Tuning a nanobody against the methylesterase CheB

A lone histidine stands at one edge of the site considered here, beside a helical patch of valine, leucine and proline bordered by acidic side chains. The target is the chemotaxis methylesterase CheB from candidate division NC10 bacterium CSP1-5, possibly just one domain of it, and the binder is a nanobody. Nothing here comes from a binding experiment: every structure and effect is a prediction.

The target sequence is MKKIKILLANRPRMLREVVREIIEAQPDMEVVGEVPDPVELLVAVKDTVADAVILDLEDSEEPGLASHLLAGYPNLTIVGLAPNGKTAFVRPGRREIVDPTGANILSALRQASMSPCSSEEQVKKGESP

The starting nanobody is EVQLVESGGGLVQPGGSLRLSCAASGRTFSSYPMGWYRQAPGKGRELVAGIDTSGDPFGYADSVKGRFTISRDNAKNTLYLQMNSLRPEDTAVYYCAFAQRDSGSSFYSFKRYWGQGTLVTVSS

Predicted structure:
């Protein structure tokens, strides 16, 4: 199974440590770097070929760091997370994560990594063999 | 070995303008994203603006958007910060910086290179 590669860019160290623990407990995810500096983050996204970046909510607002990254990496998933943990958004699309618990953040990351169903006829709920 | 030297700081009145320069020594200047950072008294350093290797700016701090412009001239190995409509809260030591990957680590990490800084004081 291919792991979702995640960069952690939140500036508060305690928040980053909590998020890292949540992600590393998941068999389908890995943290490939902690890069809180935006200049370093730009290099890291290119070098690690990350699938997602988790960063501070203020960096996810437009225009800003998140929109710059998405211009260069349109398939990148960005999760903006407030330091108090009560507000989170997923980009692209700026979808709010209602009740941003660890589980809901993980669900958002997994949802973003799914490939669109392209030629499958009517995709029904449940697993498709 | 890379060395960075900032210049262009000084005393200016509110509403005034300054242009900071960062001269870089080294044949790989164009290979690095760069940033201007500032440190006000009693505070940590904060990113003011970054610029990628192609000259596209990113990461302007909210407090400087619309007033400051980062640019680079790769032929002259020089990074610039044009500061307009200066305010007393812009008073700080300004640093240019780039980062180099710290190879050999299993965890992605960086070694940061800084200049000595140039003082900007905005006061009536």
């Amino acid at each position: 199974m291919k792991k979702i590669k995640i960069l952690l860019a939140n500036r508060p160290r305690m928040l980053r440590e909590v998020v890292r623990e949540i992600i590393e407990a998941q068999p389908d995810m890995e943290v490939v770097g902690e890069v809180p500096d935006p200049v370093e983050l730009l290099v890291a996204v290119k070098d690690t070929v990350a699938d997602a970046v988790i960063l501070d909510l203020e960096d996810s607002e437009e225009p800003g760091l998140a929109s710059h990254l998405l211009a260069g990496y349109p398939n990148l998933t960005i999760v903006g997370l407030a330091p108090n943990g009560k507000t989170a958004f997923v980009r692209p699309g700026r979808r709010e994560i209602v009740d941003p618990t660890g589980a809901n953040i993980l669900s958002a990351l997994r949802q973003a990594s799914m490939s669109p169903c392209s030629s499958e006829e009517q995709v029904k709920k449940g697993e498709s063999p | 070995e890379v060395q960075l030297v900032e210049s262009g700081g000084g005393l200016v009145q509110p509403g005034g303008s300054l242009r900071l320069s960062c001269a870089a020594s080294g044949r790989t200047f164009s290979s690095y994203p760069m940033g201007w950072y500032r440190q006000a008294p009693g505070k940590g350093r904060e990113l003011v603006a970054g610029i990628d290797t192609s000259g596209d700016p990113f990461g302007y701090a909210d407090s400087v958007k619309g007033r400051f412009t980062i640019s680079r001239d790769n032929a002259k190995n020089t990074l610039y910060l044009q500061m307009n409509s200066l305010r007393p809260e812009d008073t700080a030591v300004y640093y240019c910086a780039f980062a180099q990957r710290d190879s050999g680590s299993s965890f992605y990490s960086f070694k940061r290179y800084w200049g000595q800084g140039t003082l900007v004081t905005v006061s009536s």

Residues are numbered sequentially along each chain, without an antibody numbering scheme. At the start, the binder's Pro33 and Phe58 rest on the target's hydrophobic patch, while its Tyr108, Phe110 and Arg112 lie along the stretch from target Val35 to Thr48. Each trial makes one swap in the working design, the best so far, and is compared with it.

What happens when Gly59→Gln adds a side chain to the binder's CDR2 loop? The design ranks higher. Glycine has no steady contact with the target, whereas glutamine packs against target Pro38 and hydrogen bonds to target Asp59. Next door, binder Phe58 gains a backbone-to-backbone hydrogen bond with target Leu65. A long, neutral, polar side chain seems to suit a spot offering both a nonpolar ring and a carboxylate. Gln59 joins the working design.

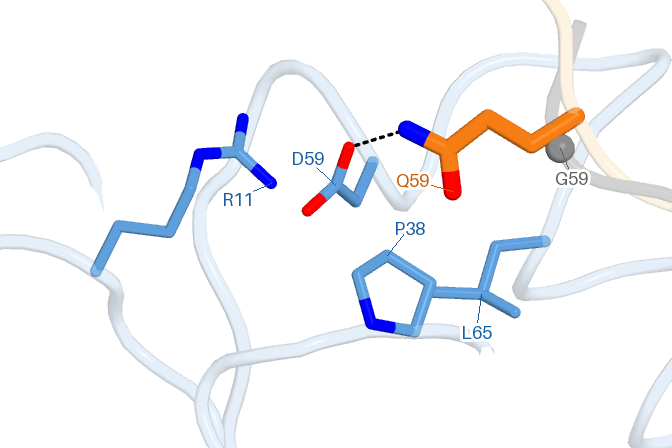
Gly59→Gln near target Pro38, Asp59 and Leu65, with the old side chain in gray, the new one in orange and target residues in blue. Here and below, any dashes link polar atoms that lie close in one sampled model; the discussion ignores those that don't recur across predictions.

How does Pro33→Leu fare in CDR1? The calculation strongly disfavors it. Leucine touches target Leu42 and Val43 just as proline does, but binder Phe58 stops packing on target Leu65, and binder Ala99 loses target Glu40. The compact, rigid proline may allow a close fit that a longer side chain disturbs, even though both are nonpolar.

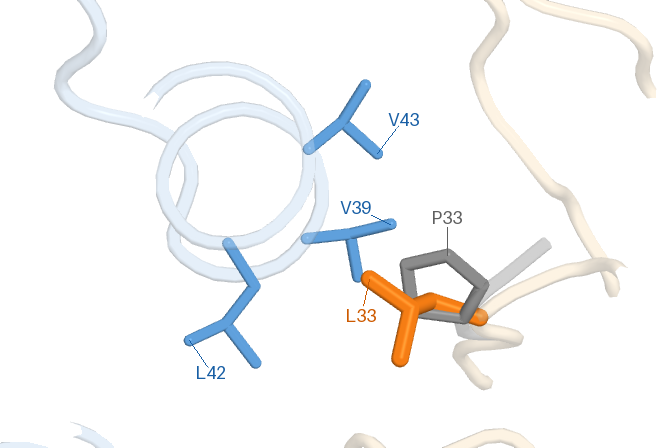
Pro33→Leu beside target Val39, Leu42 and Val43.

In CDR3, what comes of exchanging one ring for another with Phe110→His? The predicted effect is strongly negative. Phenylalanine lies against target Val35, Glu40, Val43 and Ala44, a largely nonpolar surface. With histidine, the calculation finds no reliable way to place the binder. The likely difficulty is that histidine's ring nitrogens need polar partners, which this surface supplies poorly.

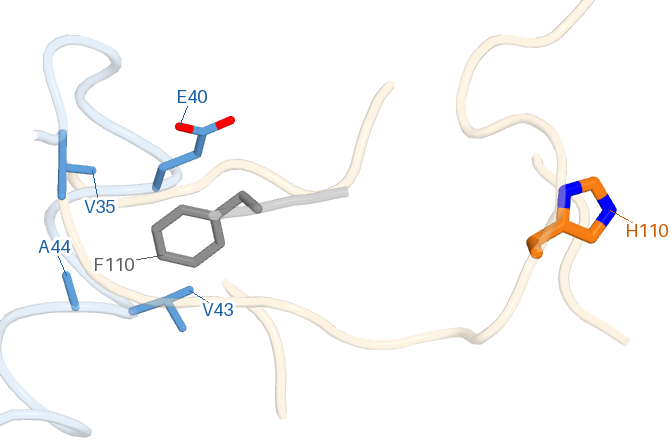
Phe110→His, with the designs superimposed, near target Val35, Glu40, Val43 and Ala44.

Further along CDR3, how does the design respond to Arg112→Asn? It ranks far lower. Arginine forms salt bridges with target Asp37 and Glu40 and also packs against the glutamate. The asparagine variant has no dependable binding pose. Being short and neutral, asparagine presumably offers neither the reach nor the charge that this acidic pair calls for.

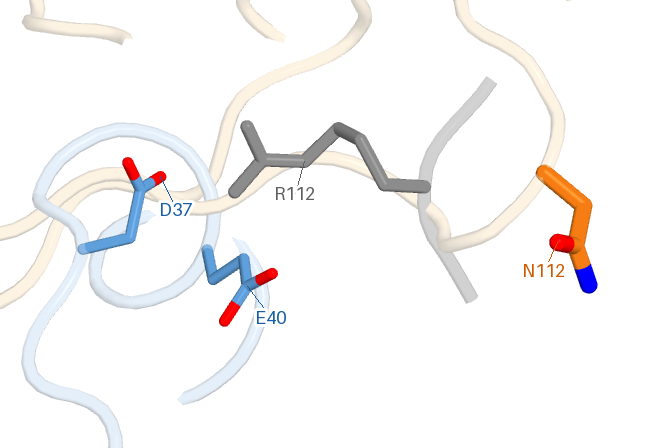
Arg112→Asn, with the designs superimposed, near target Asp37 and Glu40.

What does Asp56→Ser do in CDR2? It is predicted to be tolerated, ranking about level with the working design. Aspartate and serine both merely graze target His68, which suggests that the negative charge contributes little here. With no clear gain, Asp56 stays.

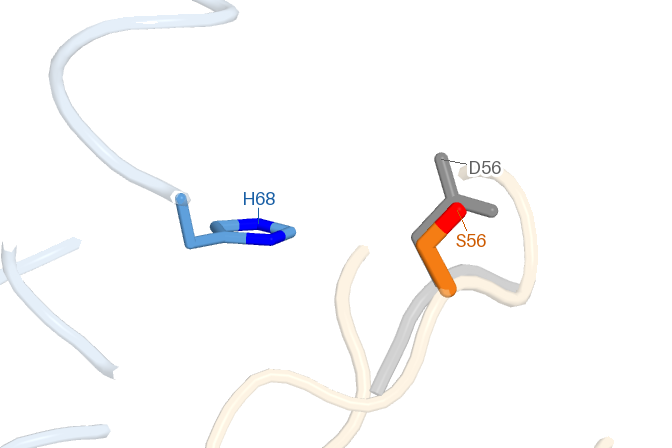
Asp56→Ser near target His68.

Staying in CDR2, what is the effect of Asp52→Leu? This variant ranks lower. In the working design, aspartate both packs against target His68 and hydrogen bonds to it. Leucine keeps the packing and reaches target Leu42, but cannot make the hydrogen bond. Elsewhere, binder Phe107 picks up target Arg20, while binder Gln59 loses target Pro38. The added packing apparently fails to repay what is lost.

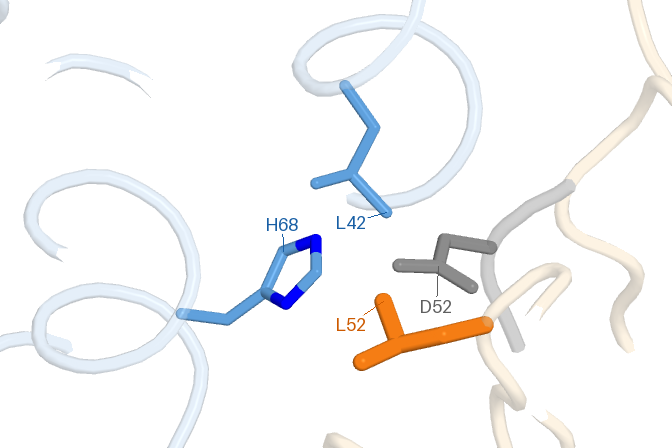
Asp52→Leu beside target Leu42 and His68.

Back in CDR3, how does the smaller side chain of Phe110→Val compare? The swap is predicted to be advantageous. Valine still meets target Val35, Glu40 and Val43, giving up only Ala44. Meanwhile binder Ala99 gains packing on target Val39, and binder Arg112 on target Asp37. A plausible reading is that valine keeps the nonpolar character that histidine lacks, while its smaller bulk lets the neighbors settle closer. The working design now carries Val110 along with Gln59.

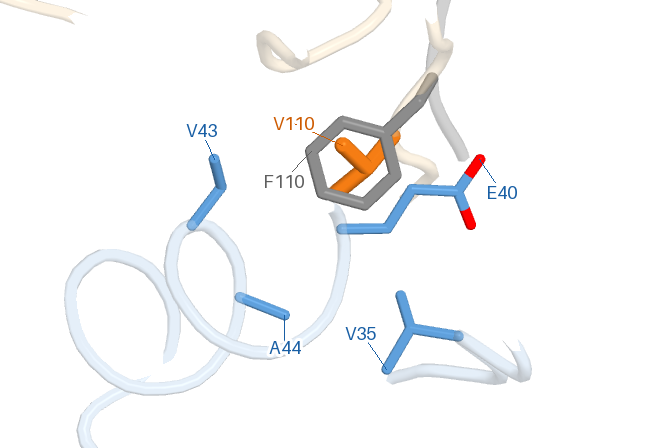
Phe110→Val among target Val35, Glu40, Val43 and Ala44.

What follows when Phe58→Leu trims a side chain in CDR2? The calculation disfavors it by a wide margin. Phenylalanine spreads across target Pro38, Val39, Leu42, Leu65 and His68, and its backbone hydrogen bonds to Leu65. With leucine, no convincing pose emerges. The broad, flat ring probably spans this patch in a way that a branched aliphatic side chain cannot, so being hydrophobic is not enough.

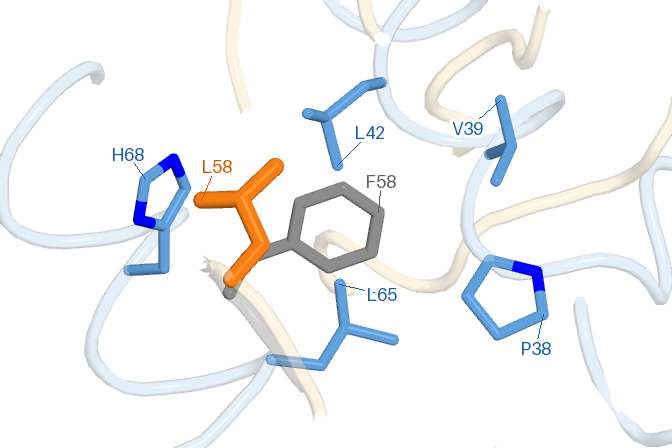
Phe58→Leu, with the designs superimposed, near target Pro38, Val39, Leu42, Leu65 and His68.

What if Val110→Lys brings a positive charge into CDR3? The design ranks much lower. Valine's contacts with target Val35, Glu40 and Val43 give way to a complex that cannot be modelled with confidence. The nearby glutamate might look like a partner for lysine, but this position seems to face mainly hydrocarbon, where a charge would be costly to bury.

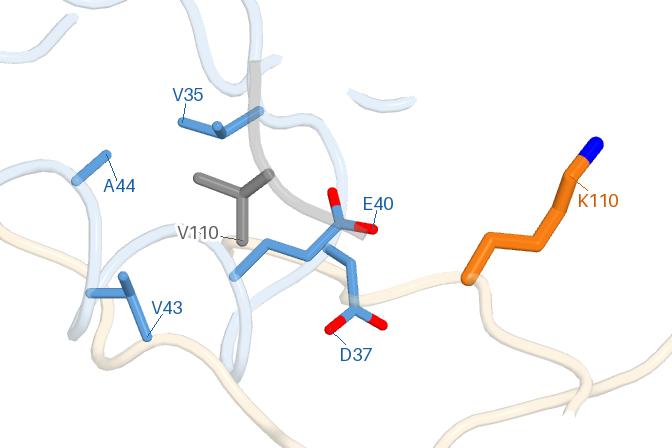
Val110→Lys, with the designs superimposed, near target Val35, Asp37, Glu40 and Val43.

And what of the opposite charge, Val110→Asp? It is predicted to be severely damaging. The binder again has no reliable placement. Aspartate would put a carboxylate against the target's valines and close to its Glu40, which could add repulsion to the cost of shedding water. Taken together, the variants suggest that position 110 wants a nonpolar side chain.

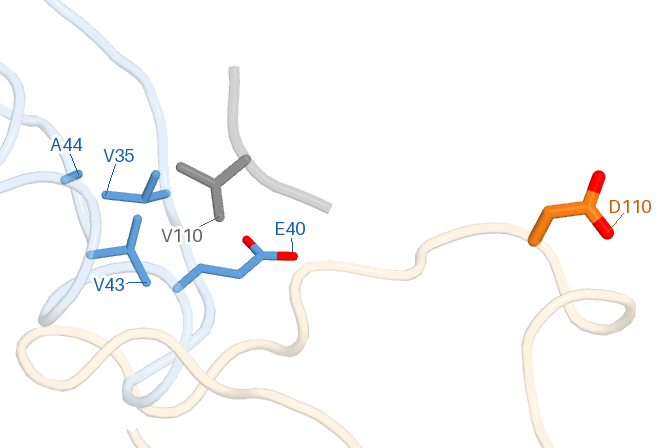
Val110→Asp, with the designs superimposed, near target Val35, Glu40, Val43 and Ala44.

How does Tyr108→Gln, also in CDR3, turn out? The predicted effect is negative. Tyrosine packs on target Ala44, Asp47 and Thr48 and hydrogen bonds to Asp47. Glutamine leaves all of these and rests on target Val32. The loop's other contacts rearrange too: binder Arg101 meets target Asp47, and binder Val110 trades target Val35 for Ala44. Tyrosine's combination of a wide ring and a hydroxyl appears to fit this end of the helix better.

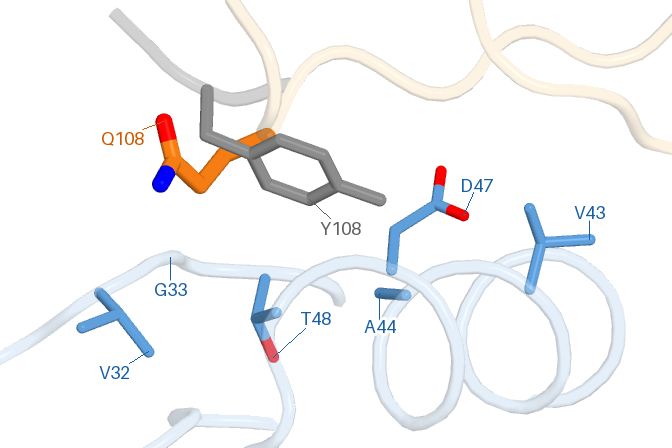
Tyr108→Gln with target Val32, Ala44, Asp47 and Thr48.

Returning to CDR2, what does Asp56→Thr bring? It ranks far lower. The faint contact with target His68 disappears, the binder shifts on the target, and binder Phe58 loses its backbone hydrogen bond to target Leu65. Since serine is tolerated, loss of charge is an unlikely cause. Threonine's branching next to the backbone may alter the loop's shape, though the contacts cannot confirm that.

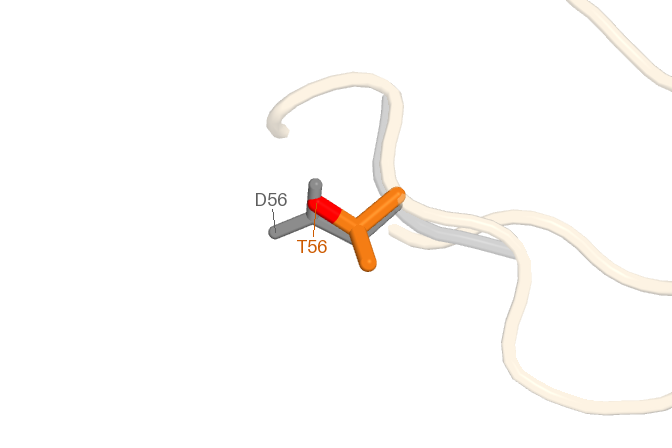
Asp56→Thr, with the designs superimposed and no target residue near enough to draw.

Where does Lys111→Arg, an exchange of basic residues in CDR3, leave the design? It is heavily disfavored by the calculation. Both side chains only brush target Glu40, yet with arginine the binder moves to a different pose. The contacts do not explain so large a penalty, a reminder that preserving charge need not preserve the fit.

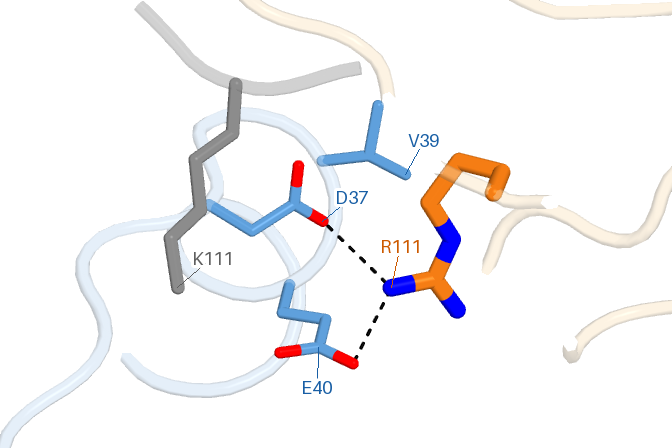
Lys111→Arg, with the designs superimposed, near target Asp37, Val39 and Glu40.

What is the result of Asp52→His in CDR2? The swap is predicted to be damaging. The new histidine packs against target His68 but makes no hydrogen bond to it. Leucine here also keeps the packing, loses the bond and ranks lower, so aspartate's ability to accept that hydrogen bond is probably what sets it apart.

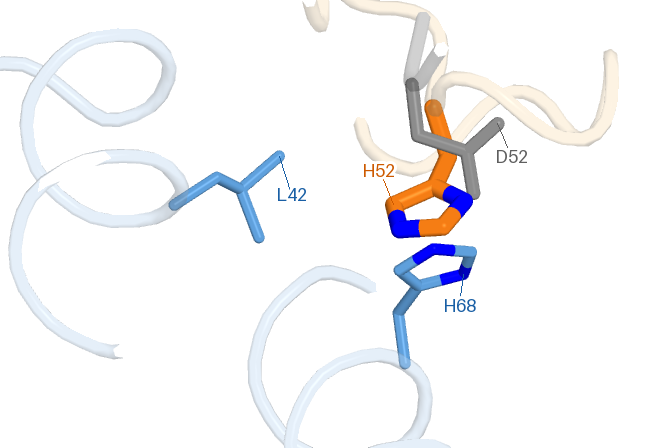
Asp52→His beside target Leu42 and His68.

What happens when Gly35→Val adds a side chain in CDR1? The predicted effect is sharply negative. Glycine makes only glancing contact with target Val39, and the valine variant yields no trustworthy pose. Glycine may be useful for the room it leaves, with valine crowding either the target or the binder's own neighboring residues.

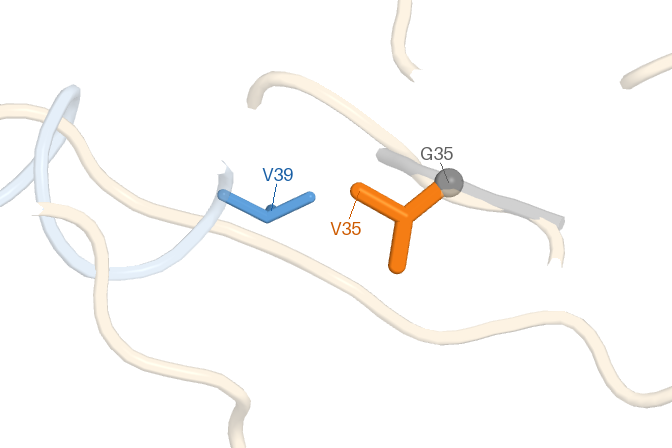
Gly35→Val, with the designs superimposed, near target Val39.

The best design overall combines Gly59→Gln and Phe110→Val. It ranks far higher than the starting nanobody, although its interface is predicted with only moderate confidence.

Its sequence is EVQLVESGGGLVQPGGSLRLSCAASGRTFSSYPMGWYRQAPGKGRELVAGIDTSGDPFQYADSVKGRFTISRDNAKNTLYLQMNSLRPEDTAVYYCAFAQRDSGSSFYSVKRYWGQGTLVTVSS

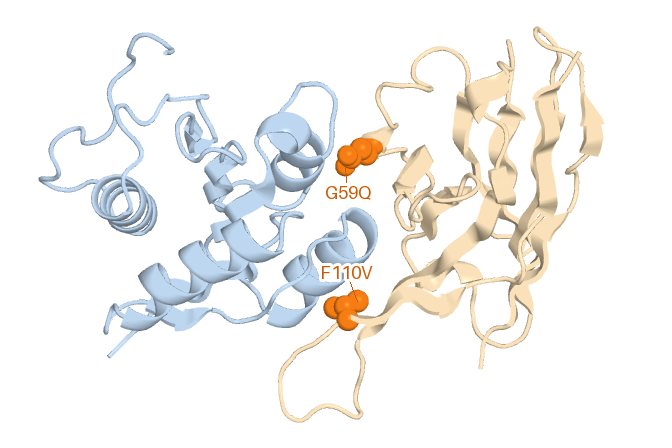
The whole final complex, with the target in pale blue, the binder in pale orange and the side chains that differ from the start as orange spheres.

For this target, the predictions favor a closely fitted nonpolar center with polar partners around it. On the binder, that means an aromatic ring at 58 across target Pro38, Val39, Leu42, Leu65 and His68, a compact proline at 33, and a small hydrophobic side chain such as valine at 110. At the rim they favor Arg112 for target Asp37 and Glu40, Tyr108 for target Asp47, Asp52 for target His68, and Gln59 for target Pro38 and Asp59. The binder's framework adds Tyr37 against target Asp37 and Val39, and Leu47 against Pro38, while its Asp62 sits near the like-charged target Glu61, but none of these binder positions is tested.

The predictions argue against polar or charged side chains at binder position 110, added bulk at 33 or 35, and giving up the rings at 58 and 108, the hydrogen bond at 52 or the salt bridges at 112. They also counsel care where the binder scarcely meets the target, since threonine at 56 and arginine at 111 each shift the modelled pose at a heavy cost.